# Tuning a minibinder against an Aha1-like domain

The target is the Activator of Hsp90 ATPase homologue 1/2-like C-terminal domain-containing protein from Paenibacillaceae.

Target: MKELKYDFYVGGTPEQVWESLISPEMVKQIYYGSVIRSSFQIGERFEYVGPGAEGPETLHVFGTLLELTPQKALRFTHKVGPSYLKGGENHESRISWLLEPVGGCTKLTLLHDEWHPDDPSYGPSDNAWPQIMSNIKTLVETGRTLDFGSF

Starting binder: GKLTPEELAKVKELMKKAAKEDGLEVTDEEIQDFYEYERSGGGNEALFFFFLILIYMRILLVRAVREVRQ

Here is the predicted structure of the unmutated complex.
């Protein structure tokens, strides 16, 4: 399964970009009210929780924290929460966020790999990551998220 | 603005087709719930999708609405 990889250049320091990945205030704005729930200890549970089908603290994503190097790397395994299974098998993959200072900005890399070939979220993730990263970039640079419009 | 029932039916068919091409099966009920979530500004707690899929579904919805209303 081919990995998903996207490189964006964000006008801000590694510290500012790192906050967009970790800070509850910024994560809520990117992830539809979800925040990280974790001890932030390597090898322990790493979760995204927020409003959803099972109430205000629905488990959306869970896995294991693999790396946490402030302003450089956040890596964790990824499974969808049980409320999203439709009688099918849950699949694990790996998400890596990598930060590198480049002149006056930060190169932000999303790497999503170790896909199971039957994971139904592969195609949707390939479509979603650029929008997520564009939203991160705009939030860091302007203090506001992108306006994708209303219906 | 608000889709007519006829527009919404066409939007649902387009979204299901596009999602299937990307390996995701979605139902009319799931699309209906997502549409209502989007119209409410995200205040509906009865969501069937995790956040990556929510973003993807929004991409599909925007494309489908644009196509129906061209």
């Amino acid at each position: 399964m081919k990995e998903l990889k996207y490189d964006f250049y964000v006008g801000g320091t590694p510290e500012q970009v790192w906050e967009s990945l970790i800070s509850p205030e910024m994560v809520k704005q990117i992830y539809y009210g979800s925040v990280i729930r974790s001890s932030f200890q390597i090898g322990e549970r790493f979760e995204y929780v927020g409003p959803g089908a099972e109430g205000p603290e629905t488990l959306h994503v869970f896995g294991t924290l693999l790396e946490l190097t402030p302003q450089k790397a956040l890596r964790f395994t990824h499974k969808v929460g049980p409320s999203y299974l439709k009688g099918g098998e849950n699949h694990e993959s790996r998400i890596s966020w990598l930060l590198e200072p480049v002149g006056g900005c930060t190169k932000l890399t999303l790497l999503h790999d170790e896909w199971h070939p039957d994971d139904p979220s592969y195609g949707p993730s390939d479509n979603a990551w650029p929008q997520i990263m564009s939203n991160i970039k705009t939030l860091v640079e302007t203090g506001r998220t992108l306006d994708f419009g209303s219906f | 603005g608000k889709l007519t029932p006829e527009e919404l039916a066409k939007v649902k068919e387009l979204m299901k087709k596009a999602a299937k091409e990307d390996g995701l099966e979605v139902t009319d009920e799931e699309i209906q719930d997502f549409y209502e979530y989007e119209r409410s500004g995200g205040g509906n707690e009865a969501l069937f999708f995790f956040f990556l899929i929510l973003i993807y579904m929004r991409i599909l919805l925007v494309r489908a609405v644009r196509e129906v209303r061209q």

All structures and outcomes here are computed predictions, not measurements, and real binding may differ.

## Trial 1

Problem: Binder loop residue Leu24 rests against target Pro124. What does L24Y do?

Solution: Predicted affinity increases greatly, and this design becomes the baseline. Tyr24 reaches target Pro120 as well as Pro124, probably because a broad aromatic ring packs well against prolines.

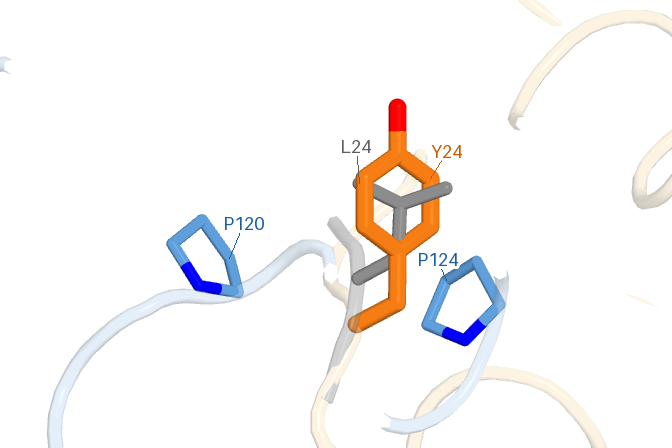
L24Y beside target Pro120 and Pro124, with the old side chain gray, the new one orange and target residues blue. Throughout, dashed lines are the polar contacts of just the one model drawn; some don't hold up in repeat predictions, and the text doesn't count them.

## Trial 2

Problem: Arg58, in binder helix 3, touches target Phe148 and hydrogen-bonds to its backbone and that of Gly149. How does R58G fare?

Solution: It scores far below the baseline. Glycine keeps no steady contact and may also loosen the helix.

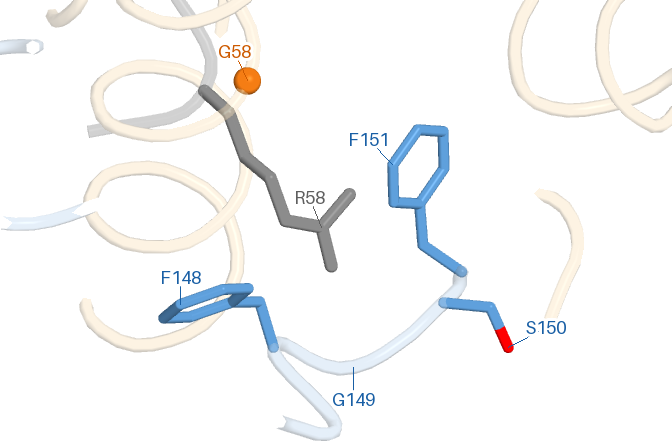
R58G near target Phe148 and Gly149.

## Trial 3

Problem: Phe51, in binder helix 3, nestles among target Tyr31, Tyr48, His60 and Val61. What follows from F51K?

Solution: The calculation strongly disfavors it. The lysine cannot be placed reliably, so its contacts are unknown, but a charge probably suits this largely aromatic pocket poorly.

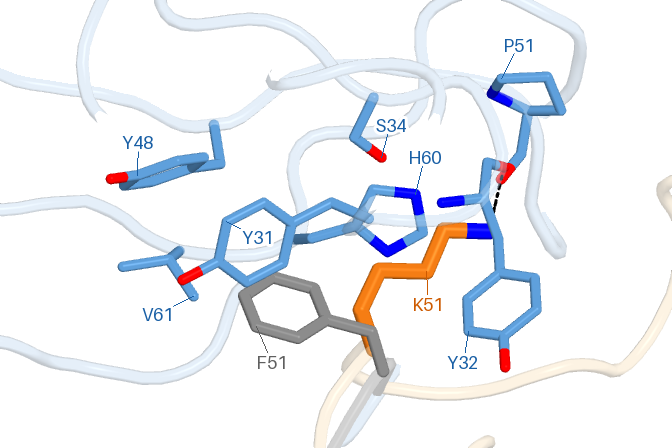
F51K among target Tyr31, Tyr48, His60 and Val61.

## Trial 4

Problem: Binder loop residue Phe48 touches target Ala53. What is the effect of F48I?

Solution: It is predicted to be harmless, with no gain, so the baseline stays. Ile48 only grazes target Tyr84, suggesting that the original ring contributes little.

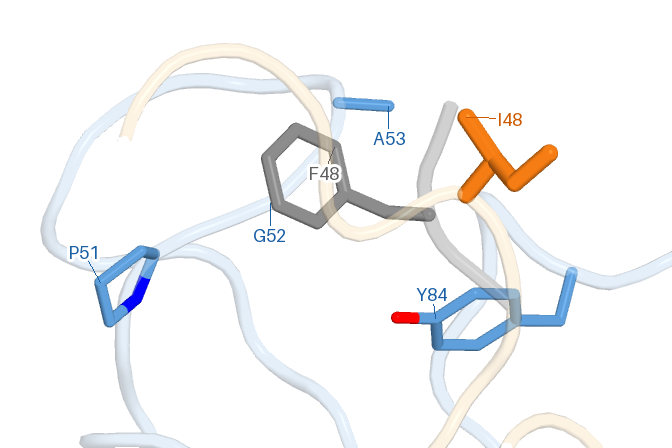
F48I near target Ala53 and Tyr84.

## Trial 5

Problem: In binder helix 3, Leu52 contacts target Ala128, Trp129 and Ile132, while Arg58 bonds to the target backbone. How do L52R and R58L fare together?

Solution: Predicted affinity decreases sharply. Arg52 hydrogen-bonds to target His78 and Ser125, and Leu58 touches target Phe148 without the backbone bonds. Burying a charge, losing those bonds, or both could be responsible.

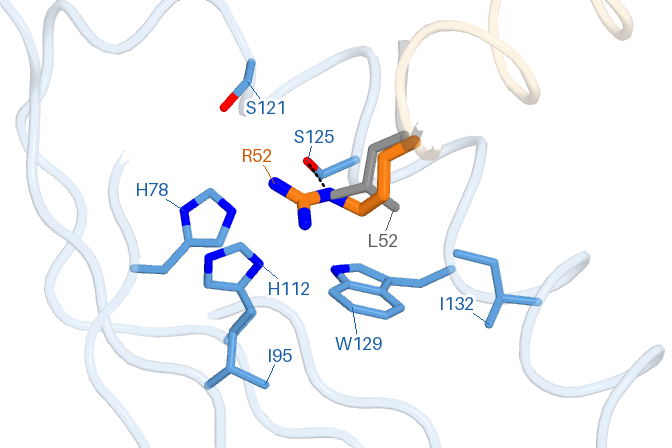
L52R among target His78, Ser125, Trp129 and Ile132.

## Trial 6

Problem: F51L puts leucine in place of the binder ring that meets target Tyr31, Tyr48, His60 and Val61. What happens?

Solution: This mutation is expected to hurt badly. Leu51 reaches the two tyrosines but misses target His60 and Val61. Being hydrophobic is apparently insufficient without the ring's size and shape.

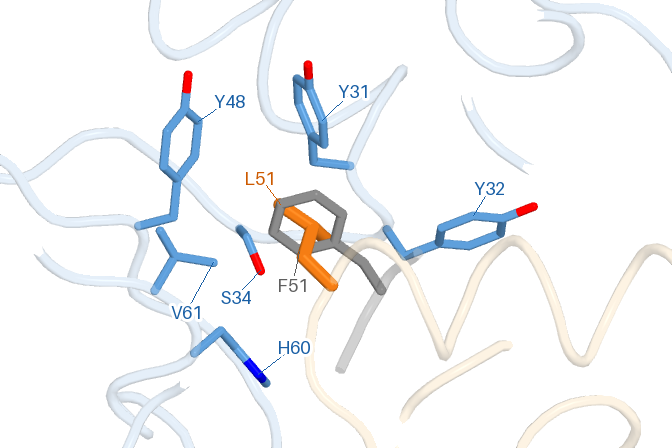
F51L among target Tyr31, Tyr48, His60 and Val61.

## Trial 7

Problem: Arg39, in binder helix 2, leans on target Phe151, and binder Phe48 touches target Ala53. What do R39A and F48H do together?

Solution: The pair scores level with the baseline and is not kept. Ala39 has no steady contact, and His48 merely brushes target Ala53 and Tyr84. Neither original side chain seems essential.

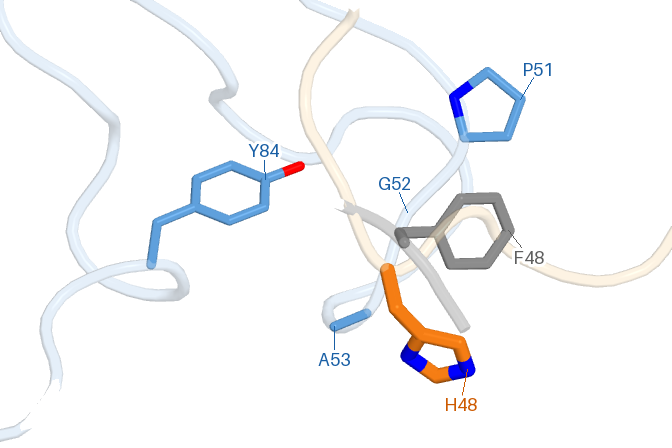
F48H near target Ala53 and Tyr84.

## Trial 8

Problem: F48M replaces the binder ring beside target Ala53 with a flexible, unbranched chain. How does it compare?

Solution: The calculation favors it, and Met48 joins the baseline. Its faint contact with target Tyr84 does not explain the gain. Binder Leu47 now meets target Tyr32 and His60, so the loop may settle better.

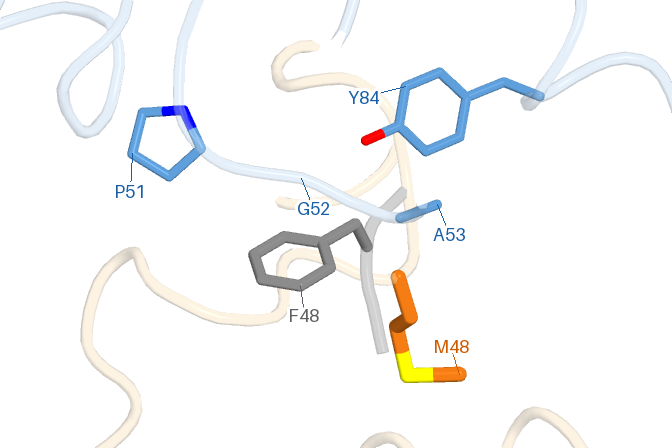
F48M near target Ala53 and Tyr84.

## Trial 9

Problem: Binder Arg39 and Val62 (helix 3) both touch the target's last residue, Phe151, and Arg39 also hydrogen-bonds to its backbone. What comes of R39L with V62K?

Solution: Predicted affinity increases, and both mutations are carried forward. Leu39 lies against target Phe151. Lys62 runs along target Ser150 and Phe151 and takes over binder Arg58's bonds to the target backbone at Phe148 and Gly149. The tail may be held more snugly, though neither mutation can be credited alone.

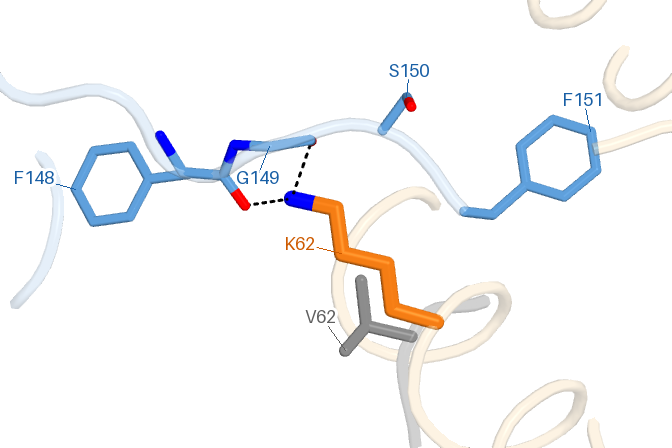
V62K beside target Phe148, Gly149, Ser150 and Phe151.

## Trial 10

Problem: Ile55, in binder helix 3, sits among target Tyr32, Ala128, Gln131 and Ile132. What does I55M do?

Solution: It is predicted to be very harmful. Met55 trades target Ile132 for Phe148, suggesting that compact, branched isoleucine fills this site better than a longer chain.

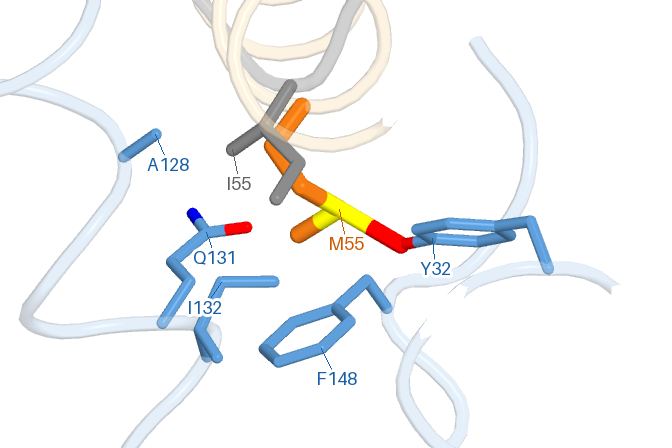
I55M among target Tyr32, Ala128, Gln131, Ile132 and Phe148.

## Trial 11

Problem: How does I55K fare at the same binder position, where isoleucine's partners include the polar target residue Gln131?

Solution: The design scores far below the baseline. Lys55 hydrogen-bonds to target Gln131 but loses Tyr32 and Ile132. The new bond probably cannot repay the lost hydrophobic packing.

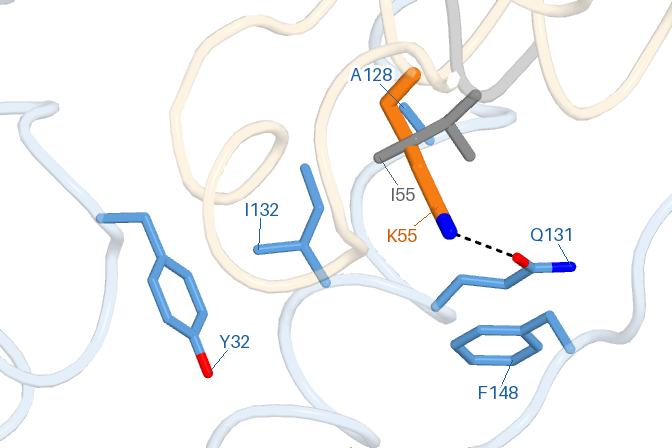
I55K among target Tyr32, Ala128, Gln131 and Ile132.

## Trial 12

Problem: Glu30, in binder helix 2, forms a salt bridge with target Lys86. What is expected of E30M?

Solution: Predicted affinity decreases. Uncharged Met30 finds no lasting partner, so the missing salt bridge is the likely cost.

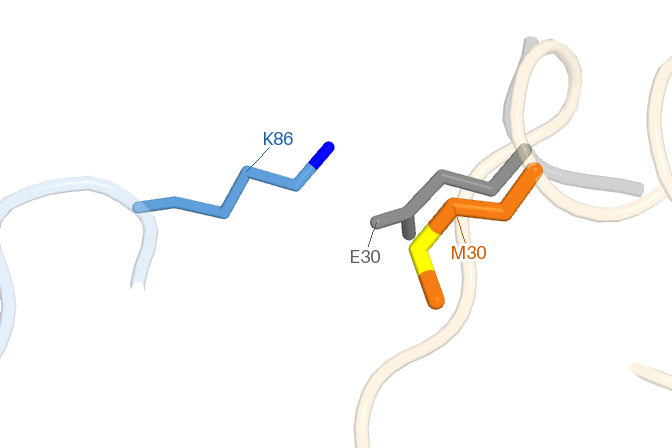
E30M near target Lys86.

## Trial 13

Problem: Ile59, in binder helix 3, presses against target Gln131. What follows from I59V?

Solution: The mutation is heavily disfavored by the calculation. Val59, a carbon smaller, hardly reaches target Gln131. Reach seems to matter, although this small contact change does not fully explain so large a drop.

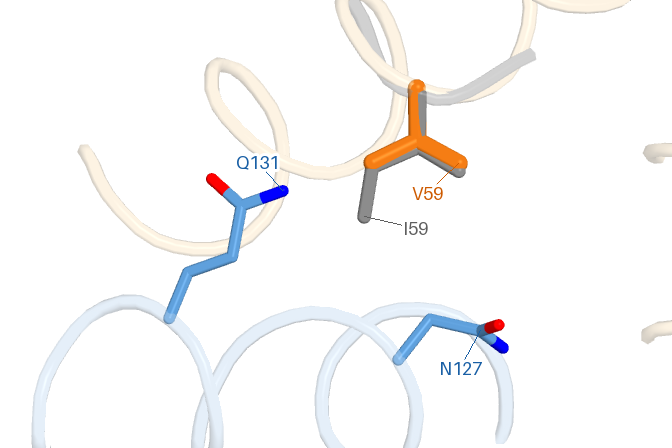
I59V near target Asn127 and Gln131.

## Trial 14

Problem: Binder loop residue Leu47 contacts target Tyr32 and His60. How does L47M compare?

Solution: It scores below the baseline. Met47 makes no steady contact, and binder Phe51 loses target Ser34 and His60. Leucine's branched shape may help seat this whole region.

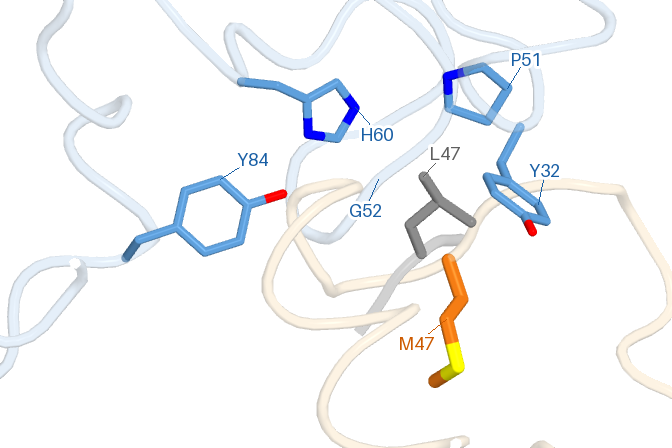
L47M near target Tyr32 and His60.

## Trial 15

Problem: Binder loop residue Glu45 skims target Pro51 and Gly52, while Leu61, in binder helix 3, rests on target Phe151. What do E45D and L61K do together?

Solution: A large decrease in affinity is predicted. Asp45 keeps the same faint contacts, Lys61 only brushes target Ser150 and Phe151, and binder Leu39 loses its hold on that phenylalanine. Weaker packing around the tail is a plausible cause, but neither mutation is tested alone.

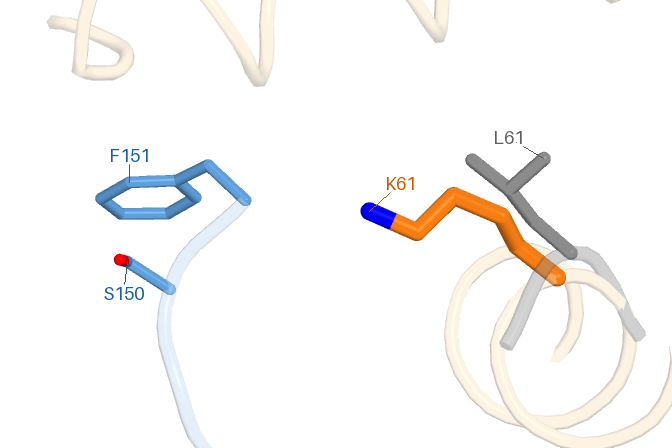
L61K beside target Ser150 and Phe151.

## Trial 16

Problem: L47D places aspartate where the binder's leucine meets target Tyr32 and His60. What happens?

Solution: The mutation is expected to hurt. Asp47 leaves both rings and only grazes target Gly52 and Ala53. As with methionine, losing leucine's fit is the likely reason.

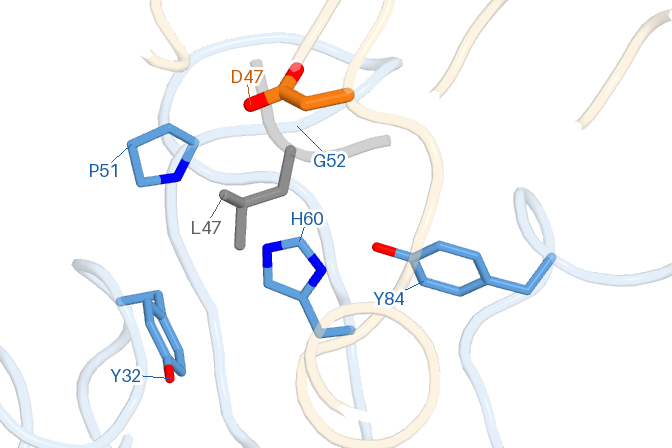
L47D near target Tyr32, Gly52 and His60.

## What this target wants

The best design carries L24Y, R39L, F48M and V62K, and its predicted affinity is far above that of the starting binder.

Final binder: GKLTPEELAKVKELMKKAAKEDGYEVTDEEIQDFYEYELSGGGNEALMFFFLILIYMRILLKRAVREVRQ

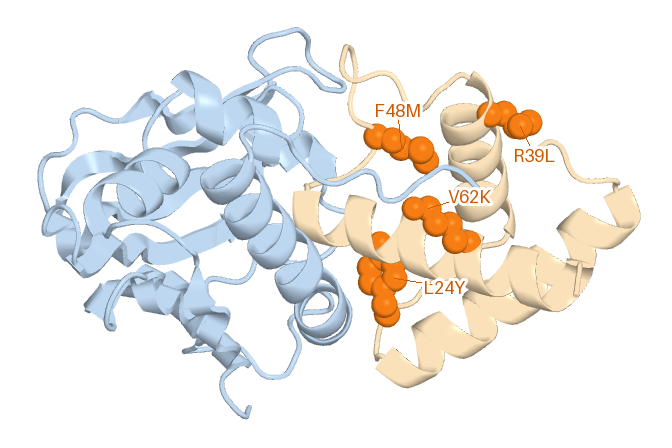
The final complex, with the target pale blue, the binder pale orange and the mutated side chains as orange spheres.

The predictions favor closely fitted hydrophobic side chains along binder helix 3: an aromatic ring at 51 for the pocket around target Tyr31 and Tyr48, isoleucine at 55 against target Tyr32 and Ile132, and isoleucine at 59 against target Gln131. Leucines at binder positions 52 and 61 also look worth keeping, though that evidence comes from paired mutations.

At the target's tail, they favor a hydrogen-bond donor for the backbone of Phe148 and Gly149, with nonpolar packing around Phe151, as binder Lys62 and Leu39 together provide. Elsewhere on the binder, they favor tyrosine at 24 against the target's prolines, glutamate at 30 opposite target Lys86, and leucine at 47. Binder position 48 is tolerant, with methionine the best of those tried.

The calculation disfavors putting charges in hydrophobic sites, even when they add hydrogen bonds. It also disfavors shrinking binder Phe51 or Ile59, placing glycine at 58, and swapping the branched residues at 47 or 55 for methionine.